# Mutational analysis of a nanobody against an archaeal MoaD/ThiS family protein

The starting design is a nanobody (VHH) modelled with its three CDR loops and part of its framework against a MoaD/ThiS family protein from a Thermoprotei archaeon. All structures and binding effects here are predictions, not experimental findings.

Target sequence: MKVNVYFYGVLKKFAGYSHIEVEVEENTSIKKLVRAVIKKINKADFAERFYDRNRDFVKPDIVVLINDKDINLLEGEKTIIKEGNKIVFIPSIHGG

Starting nanobody: QVQLQESGGGLVQAGGSLRLSCAASGRTGILISMGWFRQAPGKEREFVAAIRWSVGLTNYADSVKGRFTISRDNAKNTVYLQMNSLKPEDTAVYYCAALYFYSDGTVSLYWGQGTQVTVSS

Backbone model:
């Protein structure tokens, strides 16, 4: 299945794209999608800004929306994505 | 458009406390986070504190940790900054900031007009 992934703020700069289309298996969690995004972008500086190895997920300041809804209002990292879902990554206000 | 209204600034002696408030109004979108920045004369605007809106996770500049507390009232779209143990170096104009995401794909950062905090020795 295909999902659309959008990057905002500094993530757009590091990714080199405003958005990408990612192909993943059915019943893929947002956590697994994050890993697929890292592989598809394939840039060390993007991964360094985007991914937290200790959490095996995005950096704590990065907000994740699925169809305009914060995953914390869904099932969090375990939220299952569907074909055609709009996935948004936004760095929140932070000190650096 | 979104408007941010700060209040609670003023003059206080070192060691004192102030509580800032900032209410967001106007065009609504998904409120991502709110926070506080400050700017002293002749210096660049610097980060103070921020709160992620949906989960209430907080982040502070090292210079204010343990003295300042950021909090929110979800129902009023209002962020607060409780400033304790104030020092003369905390003297600055304090600006509220809010980050919104809209269904058309727009991400916008809004700023208040600022409120003066003056800490006398």
């Amino acid at each position: 299945m295909k999902v659309n992934v959008y990057f905002y703020g500094v993530l757009k700069k590091f990714a080199g794209y405003s958005h990408i289309e990612v192909e993943v298996e059915e019943n893929t969690s947002i956590k697994k999608l994050v890993r697929a995004v890292i592989k598809k972008i394939n840039k060390a500086d993007f991964a360094e800004r985007f991914y937290d190895r200790n959490r095996d997920f995005v950096k704590p300041d990065i907000v994740v929306l699925i169809n305009d809804k914060d995953i914390n209002l869904l099932e969090g990292e375990k939220t299952i994505i569907k074909e055609g879902n709009k996935i948004v990554f936004i760095p929140s206000i932070h000190g650096g | 458009q979104v408007q941010l209204q700060e209040s609670g600034g003023g003059l206080v002696q070192a060691g004192g406390s102030l509580r800032l408030s900032c209410a967001a109004s106007g065009r609504t979108g998904i409120l991502i986070s709110m926070g506080w920045f400050r700017q002293a004369p002749g210096k660049e605007r610097e980060f103070v504190a921020a709160i992620r809106w949906s989960v209430g996770l907080t982040n502070y500049a090292d210079s204010v940790k343990g003295r300042f507390t950021i909090s929110r009232d979800n129902a009023k779209n209002t962020v607060y900054l409780q400033m304790n143990s104030l020092k003369p170096e905390d003297t600055a104009v304090y600006y509220c900031a809010a980050l919104y995401f809209y269904s058309d794909g727009t991400v916008s950062l809004y700023w208040g007009q600022g409120t003066q905090v003056t800490v006398s020795s």

Numbering runs sequentially along each chain rather than by an antibody scheme. The binder's Ser33, Phe37, Phe47, Ala50, Leu99 and Leu109 surround target Ile93. In CDR3, Phe101 rests on a hydrophobic strand surface formed by target Tyr8, Leu65, Val88 and Ile90. In CDR2, Arg52 hydrogen-bonds to the backbone of target Pro60, and Ser54 to target Asp70. Each trial mutates the incumbent, the best design so far.

## Trial 1: S54Q

For this binder, S54Q is predicted to be roughly binding-neutral. Where serine bonds to target Asp70, the longer glutamine bonds to the backbone of Asp68 and Asp70 and reaches Leu73. The added contacts bring no clear advantage, and the starting design remains the incumbent.

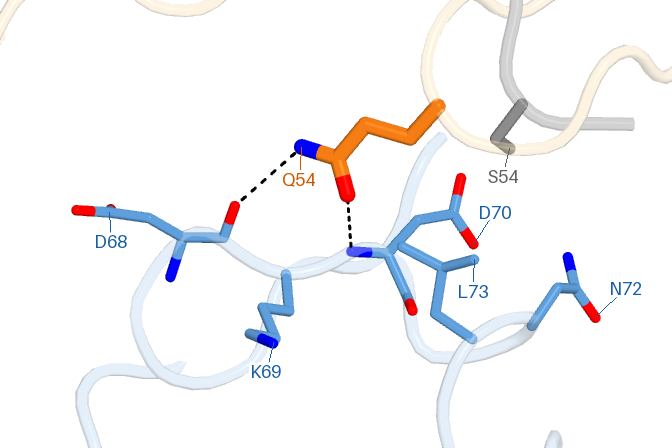
S54Q beside target Asp68, Asp70 and Leu73, with the old side chain gray, the new one orange and target residues blue. Throughout, dashed lines are the polar contacts of just the one model drawn; the description keeps to bonds found in a majority of the models.

## Trial 2: S54I and L99N

Adding S54I and L99N should make binding much weaker. The variant has no reliable pose, so its contacts are unknown. Isoleucine cannot supply serine's hydrogen bond to target Asp70, and asparagine replaces a hydrophobic neighbour of target Ile93 with a polar one. Either could be responsible.

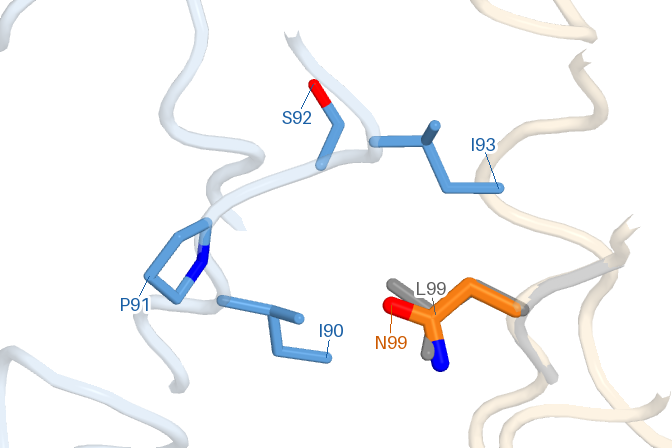
L99N, laid onto the earlier design's pose, near target Ser92 and Ile93.

## Trial 3: S33Q

In this model, S33Q appears to leave the binder much worse at binding. Like serine, glutamine touches target Ile93 and bonds to its backbone, and it also meets Ser92. However, binder Ile32 loses target Ile90 and binder Ser54 its bond to Asp70, suggesting that this side chain disturbs the surrounding fit.

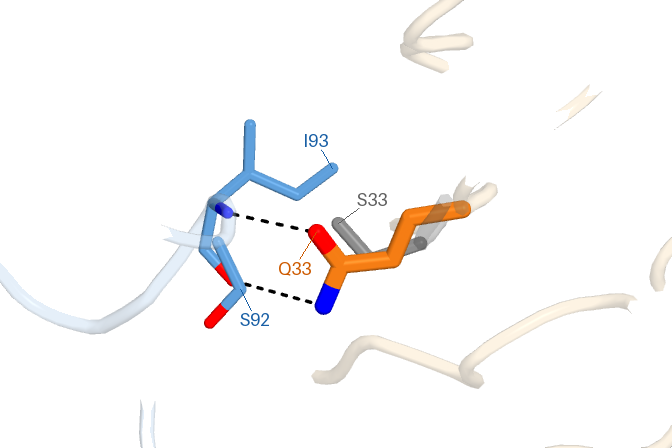
S33Q beside target Ser92 and Ile93.

## Trial 4: L99S

With L99S, predicted binding comes out weaker than for the incumbent. Leucine touches target Ser92 and Ile93, serine only Ile93, and several contacts shift elsewhere. A small polar residue probably covers that isoleucine less well.

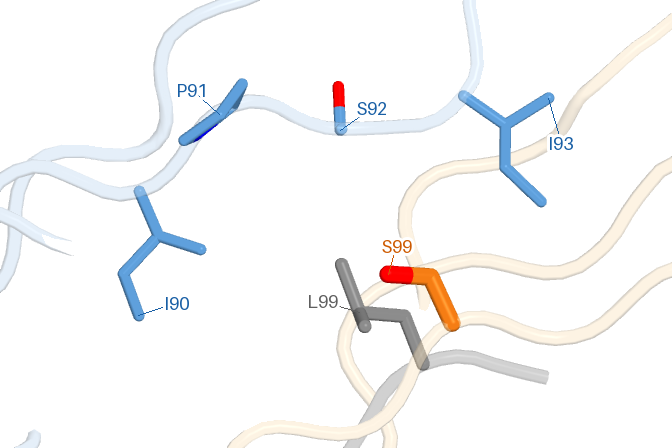
L99S near target Ile90, Ser92 and Ile93.

## Trial 5: S54D and L99D

With S54D and L99D, predicted affinity falls sharply. Binder Asp54 only grazes target Asp70, a like charge. Binder Asp99 bonds to the Ile93 backbone, while binder Ser33 loses its own bond there. Repulsion and a carboxylate in hydrophobic surroundings are both plausible costs.

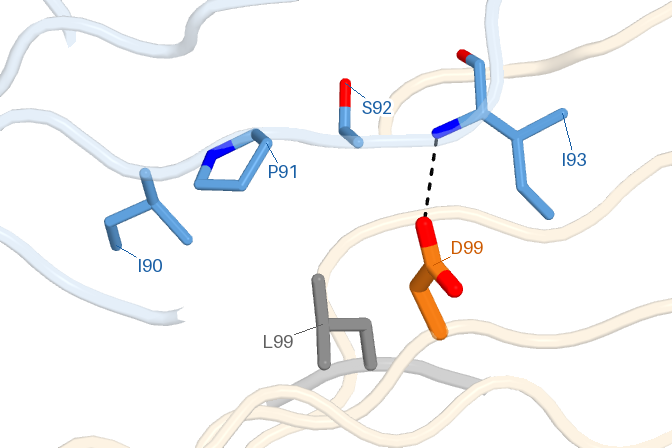
L99D near target Ser92 and Ile93.

## Trial 6: V55T and F101L

For this binder, V55T with F101L is predicted to hinder binding severely. Position 55 shifts from target Asn72 to Asp70 and Leu73. Leu101 keeps target Tyr8 and Ile90 but misses Leu65 and Val88. Poorer coverage of the strands may explain the loss, though the mutations are not separated.

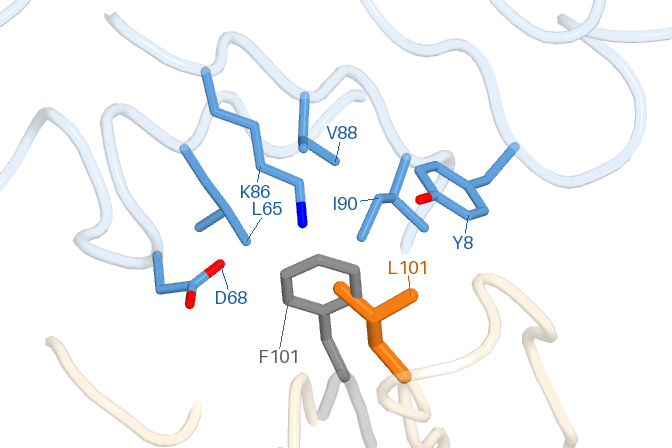
F101L over target Tyr8, Leu65, Val88 and Ile90.

## Trial 7: S54Y

Adding S54Y should make binding tighter. Tyrosine gives up the hydrogen bond to target Asp70 and lies against Asn72 and Leu73, where its ring presumably buries more surface. That bond is apparently dispensable, and this variant becomes the incumbent.

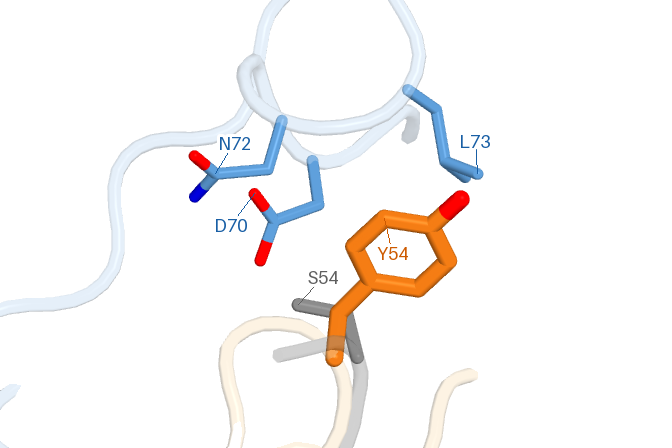
S54Y beside target Asp70, Asn72 and Leu73.

## Trial 8: Y54Q and G105L

In this model, Y54Q with G105L appears to improve binding, and both are carried forward. Gln54 trades the ring's contact with target Asn72 for bonds to the Asp68 and Asp70 backbone. Leu105 keeps glycine's backbone bond to target Tyr8 and adds contact with Tyr6 and Lys86. The variant differs from the neutral one in trial 1 only by Leu105, which points to that residue as the source of the gain.

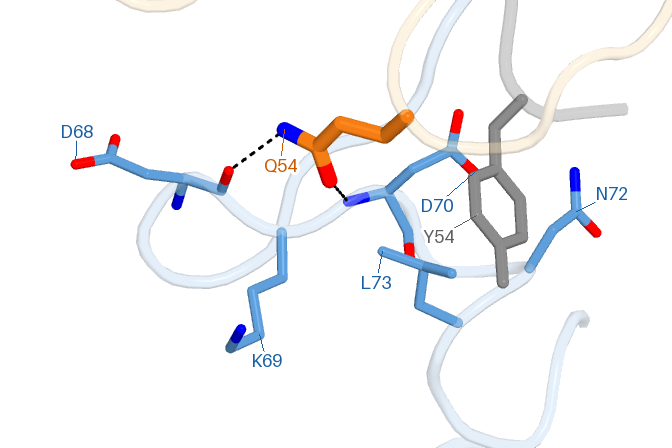
Y54Q beside target Asp68, Asp70, Asn72 and Leu73.

## Trial 9: R52G and F101W

With R52G and F101W, predicted binding comes out far weaker than for the incumbent. Glycine forfeits arginine's bond to target Pro60 and its contacts with Asp61 and Val63. Tryptophan retains phenylalanine's partners and reaches Asp68 and Lys86. Losing arginine is a plausible cause, but the larger ring may also fit poorly.

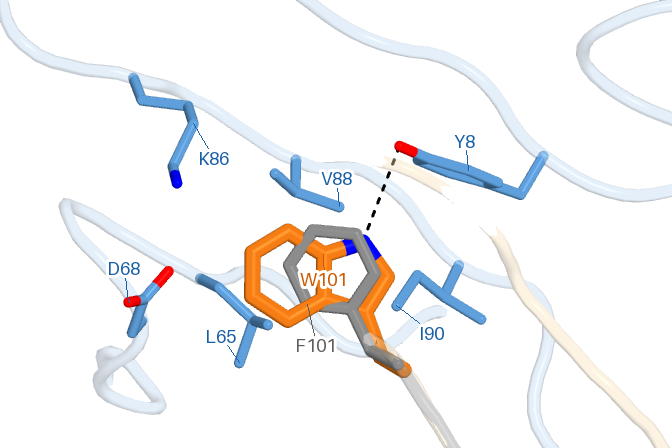
F101W among target Tyr8, Leu65, Asp68, Lys86, Val88 and Ile90.

## Trial 10: S33T and L57I

With S33T and L57I, predicted affinity stays about where it was, and neither is retained. Threonine keeps the bond to target Ser92 and touches Ile93 instead of bonding to its backbone. Position 57 only brushes target Asn72 with either side chain.

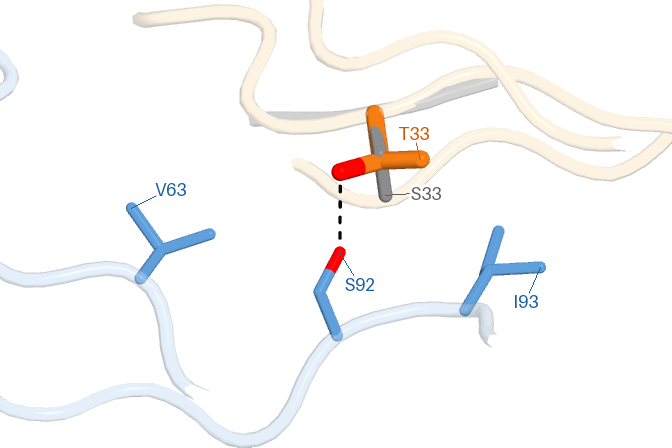
S33T near target Val63, Ser92 and Ile93.

## Trial 11: R52F

For this binder, R52F is predicted to hinder binding. The ring keeps target Asp61 and Val63 and adds Ser92, but cannot donate a hydrogen bond to the Pro60 backbone. Binder Ser33 also loses its bond to Ile93. Bulk alone seems not to replace arginine.

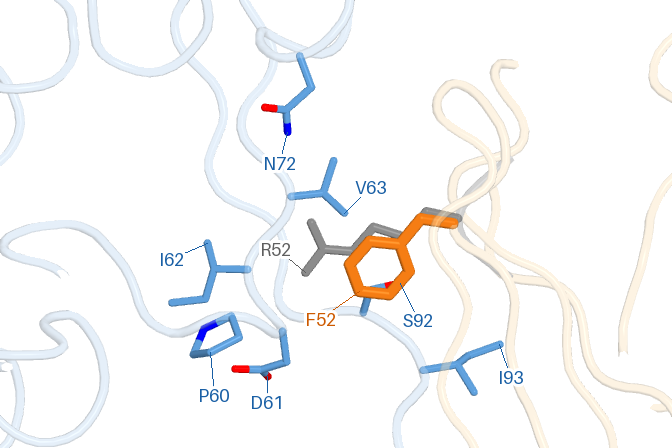
R52F near target Pro60, Asp61, Val63 and Ser92.

## Trial 12: F101R

Adding F101R should make binding much weaker. Arginine forms a salt bridge with target Asp68, but approaches the like-charged Lys86 and keeps only Val88 of phenylalanine's partners. The ion pair apparently cannot repay the lost hydrophobic cover.

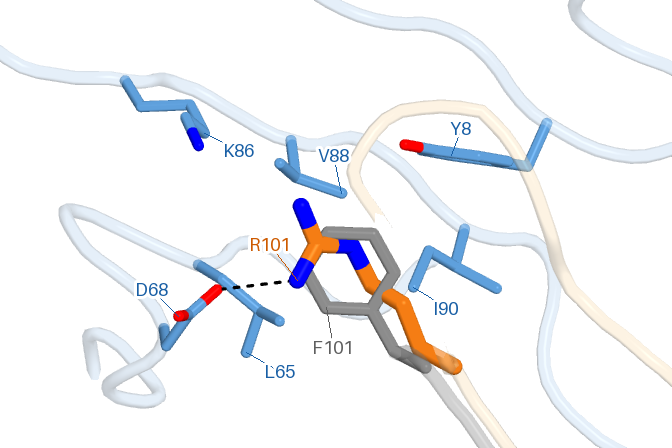
F101R among target Tyr8, Leu65, Asp68, Lys86, Val88 and Ile90.

## Trial 13: S33K and R52L

In this model, S33K with R52L appears to leave the binder far worse at binding. Both new residues make only marginal contact, and the bonds to target Ser92, Ile93 and Pro60 vanish. Binder Phe47 and Ala50 also lose Ile93, suggesting a wider loosening that cannot be assigned to either mutation.

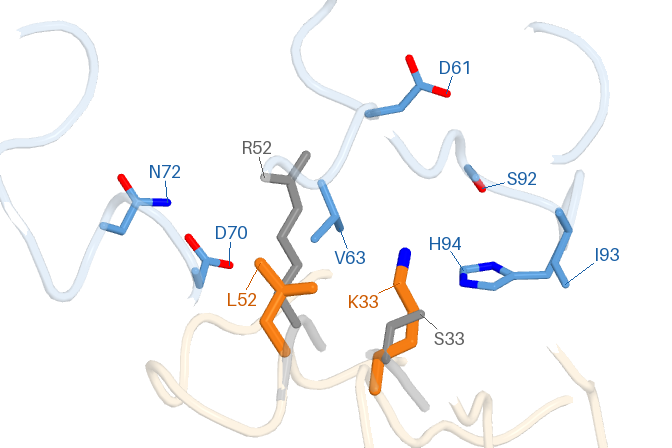
R52L and S33K near target Asp61, Val63, Ser92 and Ile93.

## Trial 14: Q54A and L105G

With Q54A and L105G, predicted binding comes out weaker than for the incumbent. Alanine still touches target Asp70 but loses Leu73 and the backbone bonds. Glycine keeps the bond to target Tyr8 while giving up Tyr6 and Lys86. This agrees with trial 8, although both truncations may contribute.

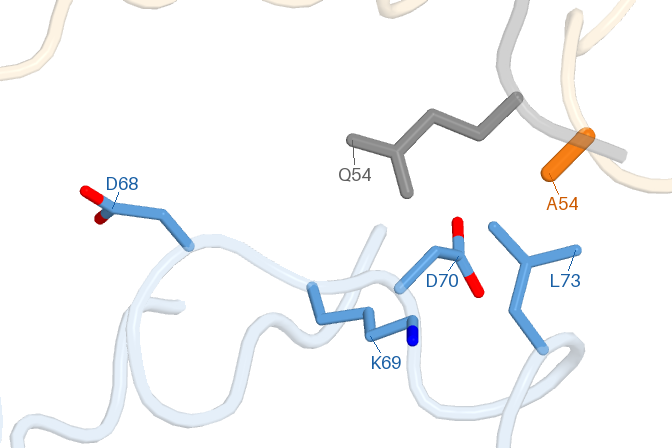
Q54A beside target Asp68, Asp70 and Leu73.

## Trial 15: A50M and V55E

With A50M and V55E, predicted affinity falls steeply. Methionine only skims target Ile93, against which alanine sits closely, and binder Phe47 loses that residue too. Glu55 gains a bond to target Asn72 but brings negative charge near Asp70, which valine simply touches. Crowding, repulsion or both may be at work.

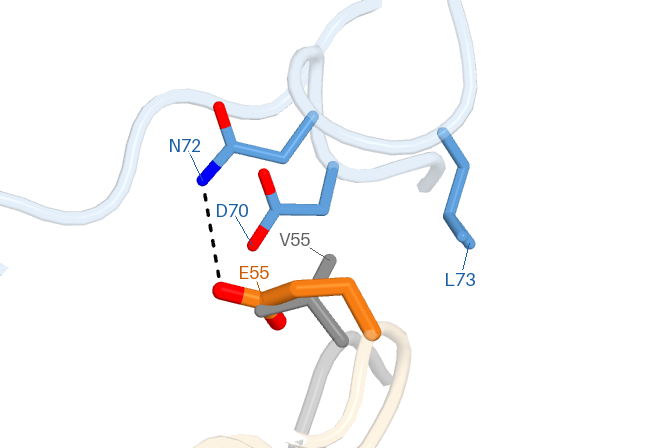
V55E beside target Asp70, Asn72 and Leu73.

## Trial 16: L105M

For this binder, L105M is predicted to be about binding-neutral, and leucine stays. Methionine preserves the contacts with target Tyr6 and Lys86 and the backbone bond to Tyr8, so either hydrophobic side chain seems adequate.

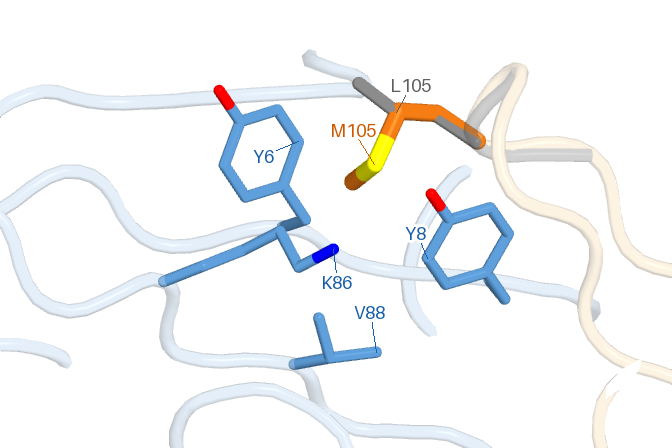
L105M near target Tyr6, Tyr8 and Lys86.

## Trial 17: I30L and S33E

Adding I30L and S33E should make binding tighter, and both are retained. Leu30 touches target Asp68, as isoleucine does. Glu33 keeps serine's bonds to target Ser92 and the Ile93 backbone and also nestles against both residues, although binder Phe47 and Leu109 lose Ile93. Neither mutation is tested alone, and the contacts do not explain the contrast with the similarly sized Gln33, tried in a different background.

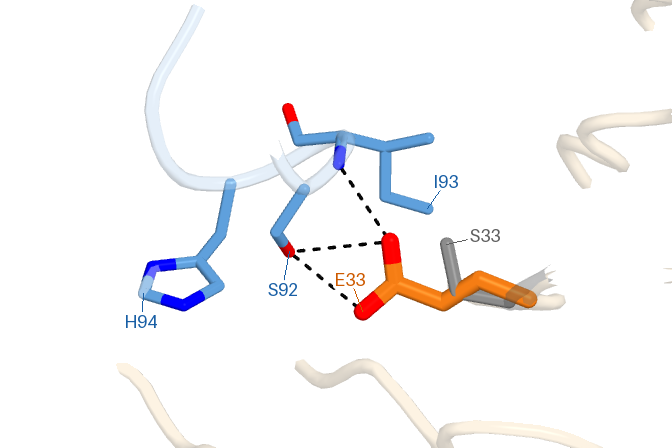
S33E beside target Ser92, Ile93 and His94.

## The final design

The variant from trial 17 is the best overall and is predicted to bind far better than the start, with a confidently modelled interface. It carries I30L, S33E, S54Q and G105L.

Final nanobody: QVQLQESGGGLVQAGGSLRLSCAASGRTGLLIEMGWFRQAPGKEREFVAAIRWQVGLTNYADSVKGRFTISRDNAKNTVYLQMNSLKPEDTAVYYCAALYFYSDLTVSLYWGQGTQVTVSS

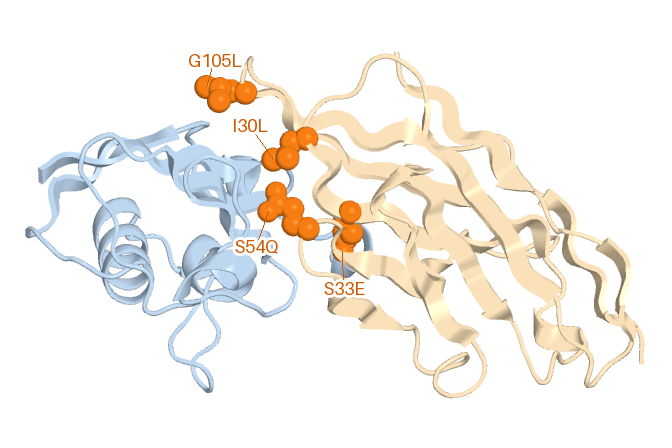
The final complex, with the target pale blue, the binder pale orange and side chains that differ from the start as orange spheres.

## What the target wants from a binder

The predictions favor hydrophobic cover on the target's strands: phenylalanine at binder position 101 over Tyr8, Leu65, Val88 and Ile90, and leucine or methionine at 105 against Tyr6 and Lys86. Around target Ile93, they favor leucine at 99 and a residue at 33 that bonds to Ser92, with glutamate in the best design alongside Leu30. Arginine is preferred at 52, where it bonds to the Pro60 backbone. Near target Leu73, position 54 accepts glutamine, while tyrosine outperforms serine and remains untested with Leu105.

The predictions argue against a small polar residue at 99, glutamine at 33, arginine at 101 and replacing Arg52. More tentatively, because the evidence comes from paired mutations, they disfavor acidic residues at 54 or 55 near target Asp70, added bulk at 50 and lysine at 33.